# Covering a small-residue helical patch on a YciI family protein with a two-helix face

The difficulty with this site is that it offers little to grab. The target is a YciI family protein from Nevskia, and the patch in question is mostly helical. Part of it is lined with glycine and alanine, which leave shallow ground. Around that lie a few greasy or aromatic side chains and, toward the edges, charges of both signs. A binder has to fill the shallow parts without clashing, cover the greasy parts, and place its own charges opposite the right partners.

The binder is a 92-residue minibinder that uses its first two helices. Mutations are tried on the current lead, and a trial's mutations carry forward only if it ranks higher. Nothing here is measured: the structures are computed, and each verdict on binding reflects how a structure prediction model rates the interface.

Target sequence: MKHFLVESTYLVPLATLETVRGAHRVYLQAGIDQGMVLCAGPQASGVGGVILVRGDSQETIEAFFASDPYVREGFARYRYVEFKPVLHAPLLADWTGAA

Starting binder sequence: QKKERKRRALFRIFRSLIRRFIKLARRLERRPDDDDEDVKEEVEAFEKLFKILRDDLKRHFPNNSEARRQTRDLIDEFRRFIRRLRRRRRRR

A model of the two together, with the target as the first chain:
Amino acid sequence: MKHFLVESTYLVPLATLETVRGAHRVYLQAGIDQGMVLCAGPQASGVGGVILVRGDSQETIEAFFASDPYVREGFARYRYVEFKPVLHAPLLADWTGAA
Amino acid sequence: QKKERKRRALFRIFRSLIRRFIKLARRLERRPDDDDEDVKEEVEAFEKLFKILRDDLKRHFPNNSEARRQTRDLIDEFRRFIRRLRRRRRRR
């Protein structure tokens, strides 16, 4: 199990992004239901978002995000940063694989 | 193995979307007069996502006719349900 910080950069105005934002949020919620996505949200700067995810590999995570409306429409570019969650709050033990 | 893992992953996403759709349907049955814009937006989001996943299954598994049929059946059922909801909400 590998863990990633996924940083998105919006490539379109927010009004255009909003045309699929609802679908994007529902898609990420499906990822949360499956235990892949821990949390997600827009950056305070407004230039993109951040998503914490886990999977077998970066290829698996990229395959998941290939159906994300933001990626599918070309409205955002995603960058993947793999990390090891060696420190975590106790409530995250299951998601980080310490349990 | 790689194709089969991708197919299973796509169907897990389908199941999650179906569960969320059922939750929406149950909320609307309990509160049939709930007419806020968030419900309309959520219905549109589900329709877009089901179409995206249908197209992705067709692209990645072009020779898997059962997967395509199951996807089509789910989308048709979703659309029929939405049409019933819209008629019911217009009747007061």

In the starting model, binder helix 1 runs past target residues Y27, A30, D33 and F64. Helix 2 covers G22, A23, V26 and P69, and ends near R72.

## The greasy middle and the R72 corner

Trial 1 combines L10W on helix 1 with F46E on helix 2. The pair ranks lower than the starting design, which stays the current lead. Before the change, L10 only grazes the target's S67, while F46 lies against V26. Afterward the model no longer commits to a bound arrangement, so there are no new contacts to read. A likely contributor is the glutamate, which brings a charge to a spot facing greasy V26, but the bulky tryptophan arrives with it and the two can't be separated.

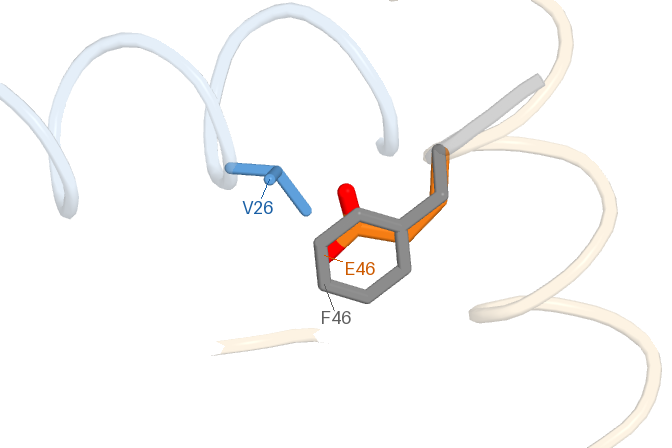
F46E beside the target's V26, with the old side chain in gray, the new one in orange and the target in blue. Here and below, any dashes link polar atoms that lie close in one sampled model; the description keeps to bonds found in a majority of the models.

Trial 2 is a single mutation, R59F, near the end of the helix 2 interface. Predicted binding is about the same, and the lead doesn't change. R59 sits close to the target's R72, positive near positive, which looks like a flaw worth removing. F59 does remove it, but makes no lasting contact of its own. The repulsion was perhaps mild to begin with.

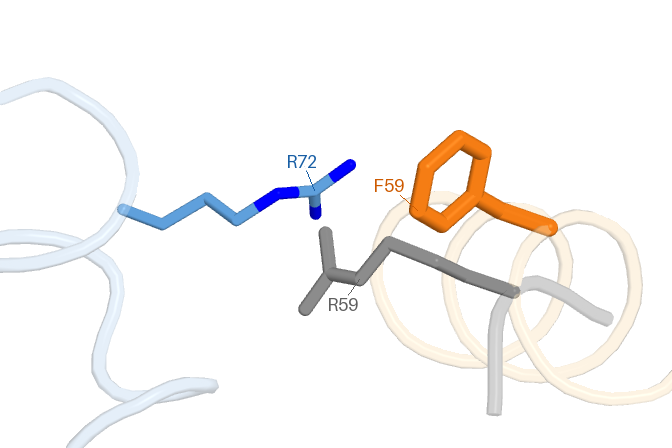
R59F and the target's R72.

Trial 3 changes three helix 1 positions: R12L, I13Y and R20K. This version ranks lower and is dropped. In the lead, R12 makes only slight contact with the target's Q34, I13 nestles against Y27 and F64, and R20 lies along Q29 while pairing with D33. With all three changed, the predicted pose becomes unreliable. Tyrosine is larger than isoleucine and adds a hydroxyl, so it may fit poorly between Y27 and F64, though the trial can't pin the loss on it.

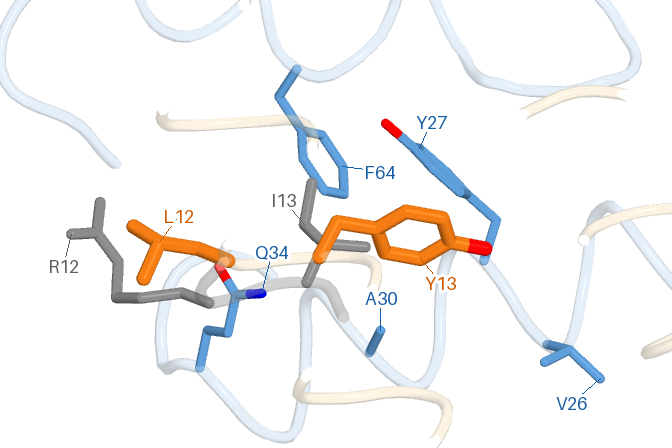
I13Y and R12L, with the target's V26, Y27, A30, Q34 and F64.

Trial 4 tests I52E alone, on helix 2. The modelled interaction gets weaker, and here the blame falls on one residue. I52 rests on the target's S67, P69 and the side chain of R72. With glutamate there, the model loses confidence in how the two proteins dock. One might hope for a new salt bridge to R72, but the likelier reading is that a charged group is a poor substitute for a greasy one against P69.

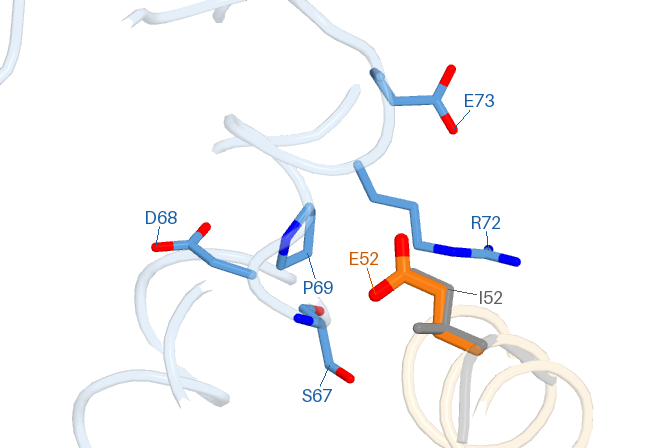
I52E, laid onto the earlier design's pose, near the target's S67, D68, P69, R72 and E73.

Trial 5 brings together I13M, I52T and D56N. Again the variant ranks lower, and the starting design remains the lead. I13 and I52 hold the greasy contacts already described, while the binder's D56 hydrogen-bonds to the target's S67 and forms a salt bridge with R72. No dependable complex is predicted with the three mutations in place. Asparagine has no negative charge to offer R72, and threonine is smaller and more polar than isoleucine. Either could matter, and nothing here says which does.

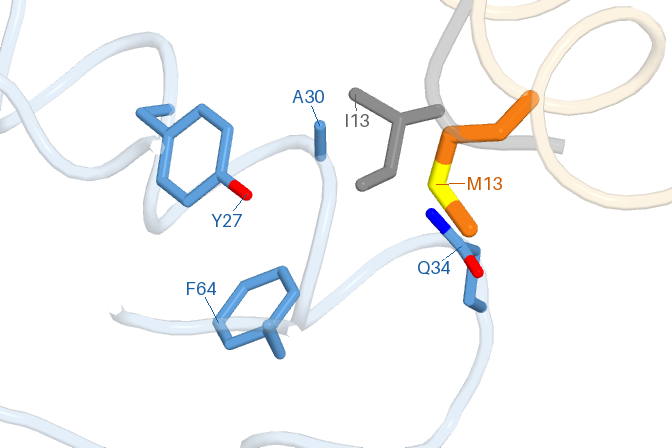
I13M, laid onto the earlier design's pose, with the target's Y27, A30, Q34 and F64.

## The G22/A23 strip and the helix 1 face

Trial 6 changes F21L on helix 1 together with A45S and F46V on helix 2. This one ranks higher, so all three mutations carry forward. Residue 21 has no steady contact with the target in either form. At 45, alanine touches G22 and A23, while serine keeps only G22. At 46, valine still meets V26, as phenylalanine did. The contact list shows no obvious gain, so it doesn't explain the improvement. A smaller side chain may simply sit more easily at 46, but that is a guess, and the credit belongs to the group.

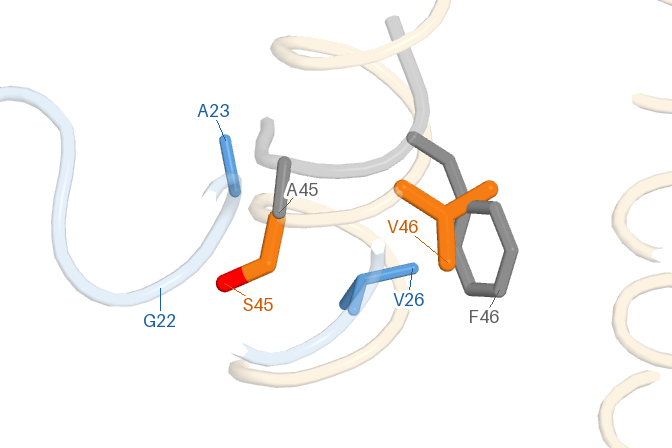
A45S and F46V beside the target's G22, A23 and V26.

Trial 7 is L17T alone, in the middle of helix 1. Predicted binding is stronger, and T17 joins the lead. L17 merely brushes the target's V26, whereas T17 settles against Y27 and A30. Elsewhere, R5 pairs with the target's D56, and K6 and L10 both reach A63. In exchange, S16 leaves A30, V46 leaves V26 and K48 leaves A23. Threonine is smaller than leucine, which may let the helix sit better over a small residue like A30. This is a single mutation, so the gain is its own, even though many contacts move with it.

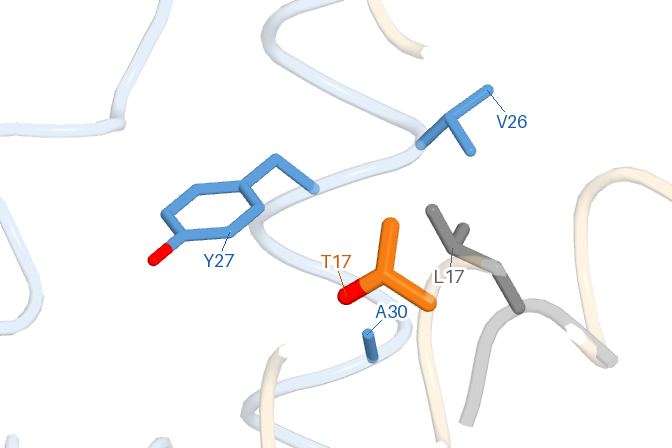
L17T, with the target's V26, Y27 and A30.

Trial 8 pairs A9T with R30Q, both on helix 1. The result ranks higher again, and both mutations are kept. A9 has only a faint contact with the target's T60, while T9 lies against both T60 and M36. Residue 30 makes no steady contact before or after. K48 also picks up V20, while T17 lets go of A30 but keeps Y27. Threonine's extra size and mixed character plausibly suit a neighborhood of one threonine and one methionine, though R30Q isn't tested separately.

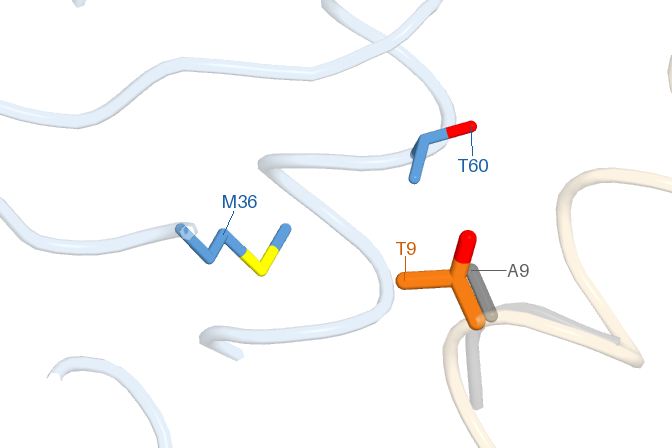
A9T between the target's M36 and T60.

## Helix 1 from F14 to R20, and its partners on helix 2

Trial 9 combines F14H with R59K. It ranks far lower, and the lead from trial 8 stands. F14 sits against the target's S67; H14 hydrogen-bonds to that same serine. K59 makes no steady contact, so the like charge near R72 is no longer close. Meanwhile K6 loses T60, T9 loses both M36 and T60, and R20 gains A30. On paper the new hydrogen bond looks attractive, but histidine is more polar than phenylalanine and may serve this spot less well. The pairing with R59K leaves that unproven.

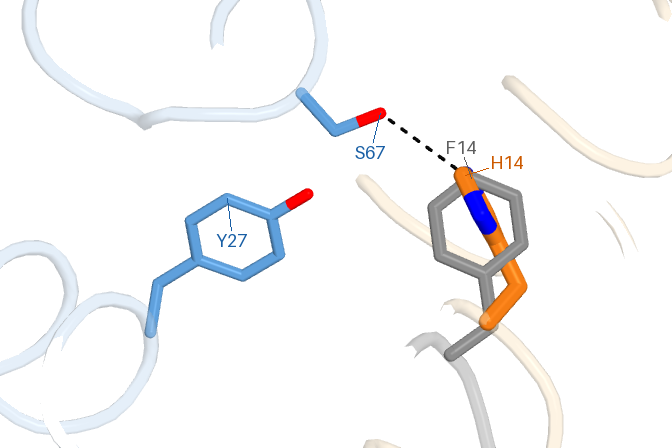
F14H, with the target's Y27 and S67.

Trial 10 joins S16N on helix 1 to D56T on helix 2. The modelled interaction gets much weaker, and neither mutation is kept. In the lead, S16 touches the target's Q34, and the binder's D56 holds S67 and R72 through a hydrogen bond and a salt bridge. The variant gives no bound pose worth trusting. Threonine is uncharged, so it can't replace the salt bridge to R72, which is a reasonable suspect, but S16N may contribute as well.

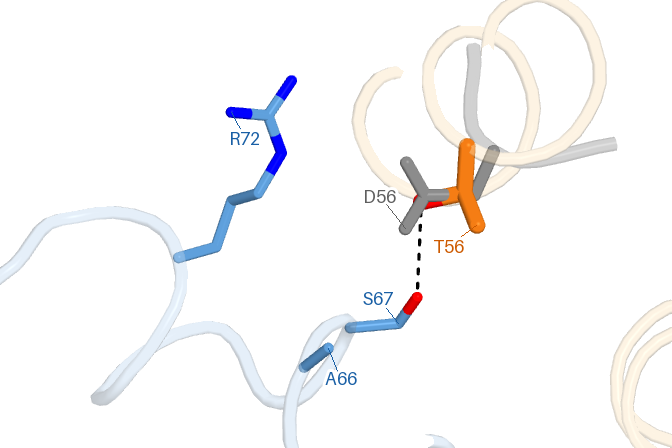
D56T near the target's A66, S67 and R72.

Trial 11 repeats S16N and D56T and adds D73A, on the binder's helix 3. It also ranks far lower than the lead. The binder's D73 has no steady contact with the target, so there is little direct interaction to lose there. Once more the predicted complex is too uncertain to interpret. Removing this distant negative charge doesn't rescue the other two mutations, and the loss of charge at 56 remains a suspect rather than a proven cause.

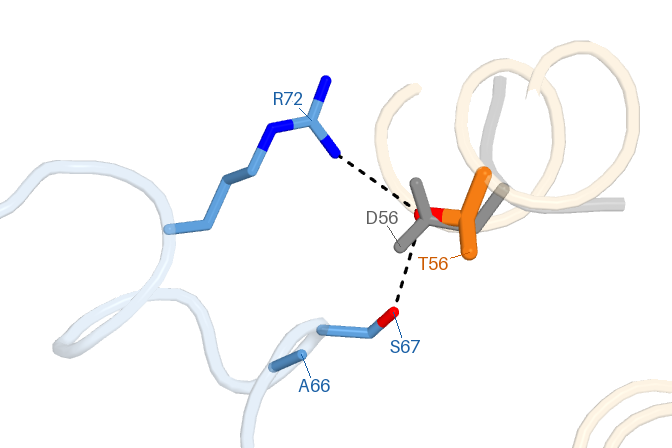
D56T near the target's A66, S67 and R72, from the variant that also carries D73A.

Trial 12 tests R20A with R59E. Predicted binding is far weaker, and the lead is unchanged. R20 lies along the target's V26 and Q29 and pairs with D33. A20 meets only A30, and the whole binder shifts. R12 then pairs with the target's D56, T17 hydrogen-bonds to Q34 and L24 meets Q29, while K6 loses T60 and A63 and T9 loses M36. The binder's E59 finds no steady partner, even with R72 in the area. Alanine is probably too short to do what arginine does at 20, though R59E could share the blame.

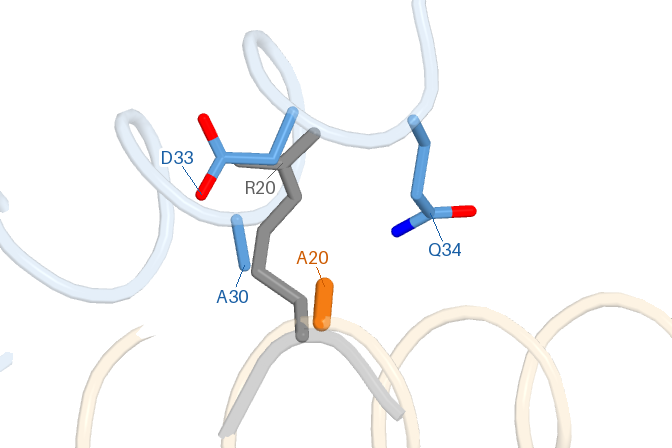
R20A, with the old binder laid onto the new pose, near the target's A30, D33 and Q34.

## The Y27 contact and the edges of the patch

Trial 13 changes L10F on helix 1 with V39A and L53N on helix 2. This set ranks far lower and is discarded. L10 touches the target's A63, L53 touches Y27, and V39 has no steady contact. With the three mutations, the model can't place the binder convincingly. Phenylalanine may be too bulky beside small A63, but this trial can't tell that apart from the effects of the other two.

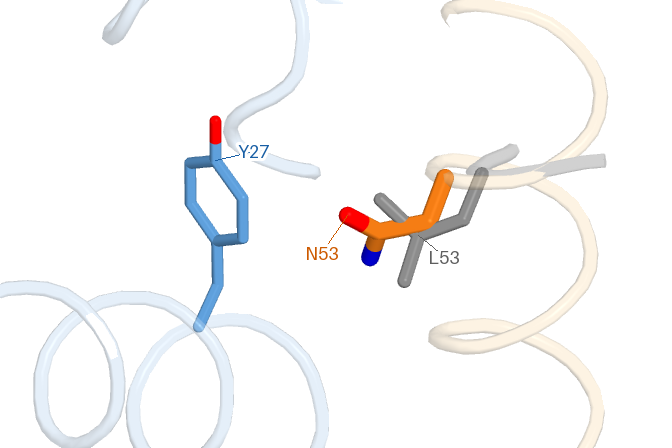
L53N, laid onto the earlier design's pose, beside the target's Y27.

Trial 14 is K48L alone. It ranks level with the lead, which stays in place. K48's side chain hydrogen-bonds to the backbone of the target's T19 and also rests on V20. L48 gives up the hydrogen bond and keeps V20. Leucine's greasy character perhaps makes up for the lost polar contact.

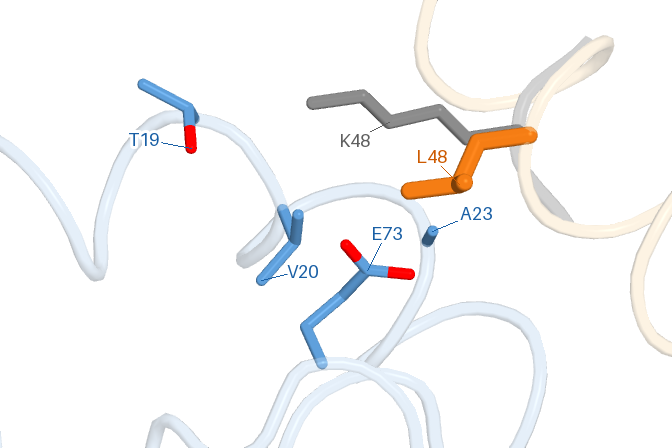
K48L, with the target's T19, V20, A23 and E73.

Trial 15 takes L53N by itself. Predicted binding holds steady, so the lead is again unchanged. N53 has only a light touch on Y27, and F14 loses S67, but K48 gains a salt bridge with the target's E73, which may offset those losses. This also sharpens trial 13: L53N alone doesn't account for that large drop, so suspicion moves to L10F, V39A or the combination.

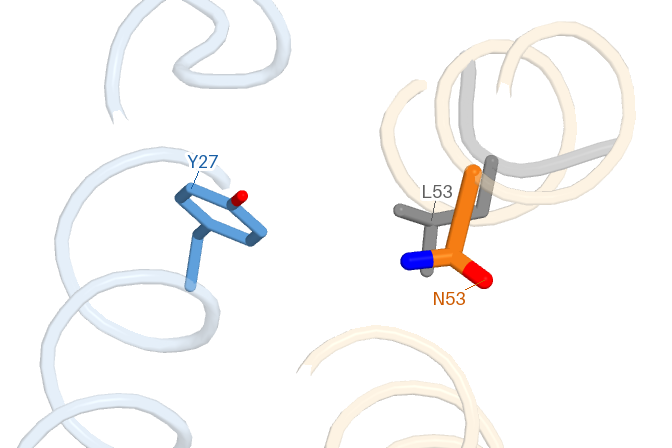
L53N beside the target's Y27.

Trial 16 pairs R20Y with E41A. The modelled interaction is essentially unchanged, and the lead keeps R20 and E41. Y20 gives up the salt bridge but lies against the target's Q29, A30 and D33. Residue 41 makes no steady contact in either form. K23 now pairs with D33, T17 hydrogen-bonds to Q34 and V46 returns to V26, while K6 loses T60 and A63 and T9 loses M36. A plausible reading is that tyrosine supplies the bulk and K23 the charge.

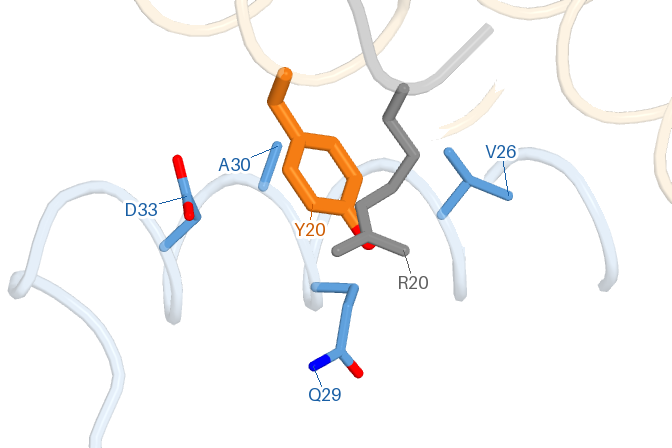
R20Y, with the target's V26, Q29, A30 and D33.

Trial 17 is K6R, near the start of helix 1. It ranks about even with the lead and isn't carried forward. K6 lies against the target's E59, T60 and A63 and forms a salt bridge with E59. R6 keeps the three neighbors but not the salt bridge. Both side chains are positive, so E59 still faces a favorable charge, which may be why little changes.

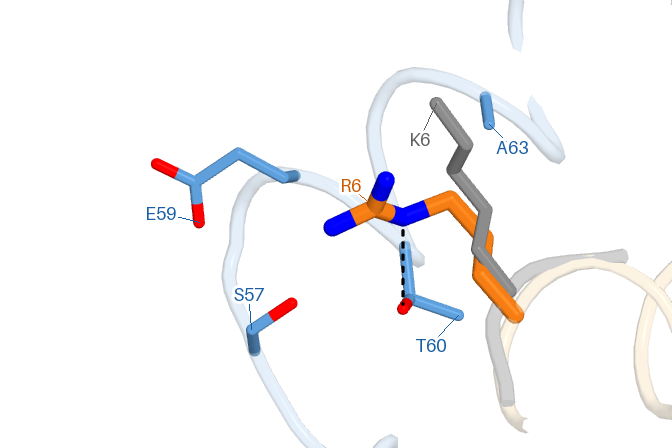
K6R, with the target's S57, E59, T60 and A63.

The overall best is therefore the design from trial 8, carrying A9T, L17T, F21L, R30Q, A45S and F46V. It ranks far higher than the starting design, and its predicted interface is confident.

Final binder sequence: QKKERKRRTLFRIFRSTIRRLIKLARRLEQRPDDDDEDVKEEVESVEKLFKILRDDLKRHFPNNSEARRQTRDLIDEFRRFIRRLRRRRRRR

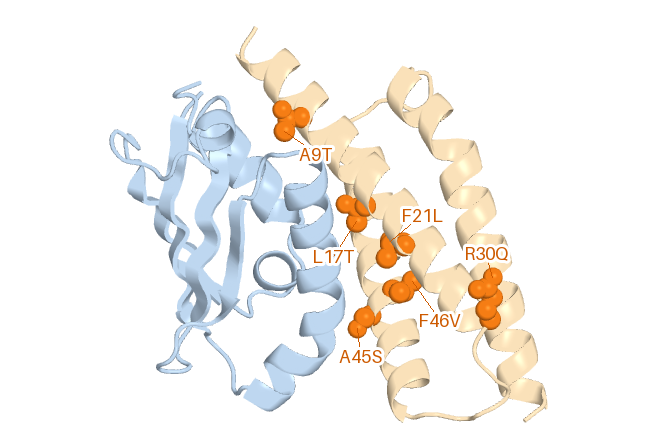
The whole final complex, target in pale blue and binder in pale orange, with the side chains that differ from the start as orange spheres.

## What this target wants from a binder

The predictions favor a greasy side chain at binder position 52, over the target's P69 and R72. I52E on its own is enough to lose ground. I13, among Y27, Q34, M36 and F64, looks similar: tyrosine and methionine both appear in losing sets, though never alone. L49, which spans A23, V26, Y27 and P69, is never tested, so its importance is only inferred from its contacts.

Over the small residues, modest side chains do well. T17 is the clearest case, since it improves the prediction alone. T9, S45 and V46 come from winning groups, so their individual shares are unknown. At position 10, both aromatic replacements sit in losing sets, which makes leucine the safer choice near A63.

For charge, keeping an aspartate at binder position 56 opposite R72 is sensible, because every set that neutralizes it loses, though always in company. At 20, a long or broad side chain near Q29 and D33 seems useful: arginine works, tyrosine holds level alongside E41A, and alanine appears in a large loss. F14 is worth keeping too, with the same caution about paired mutations.

Some positions are forgiving. K6R, K48L, L53N and, in the starting design, R59F change little, so a lost hydrogen bond or salt bridge at these edges needn't be costly. What to avoid is a charge in the greasy middle, and trusting one attractive new contact over the fit of the whole interface.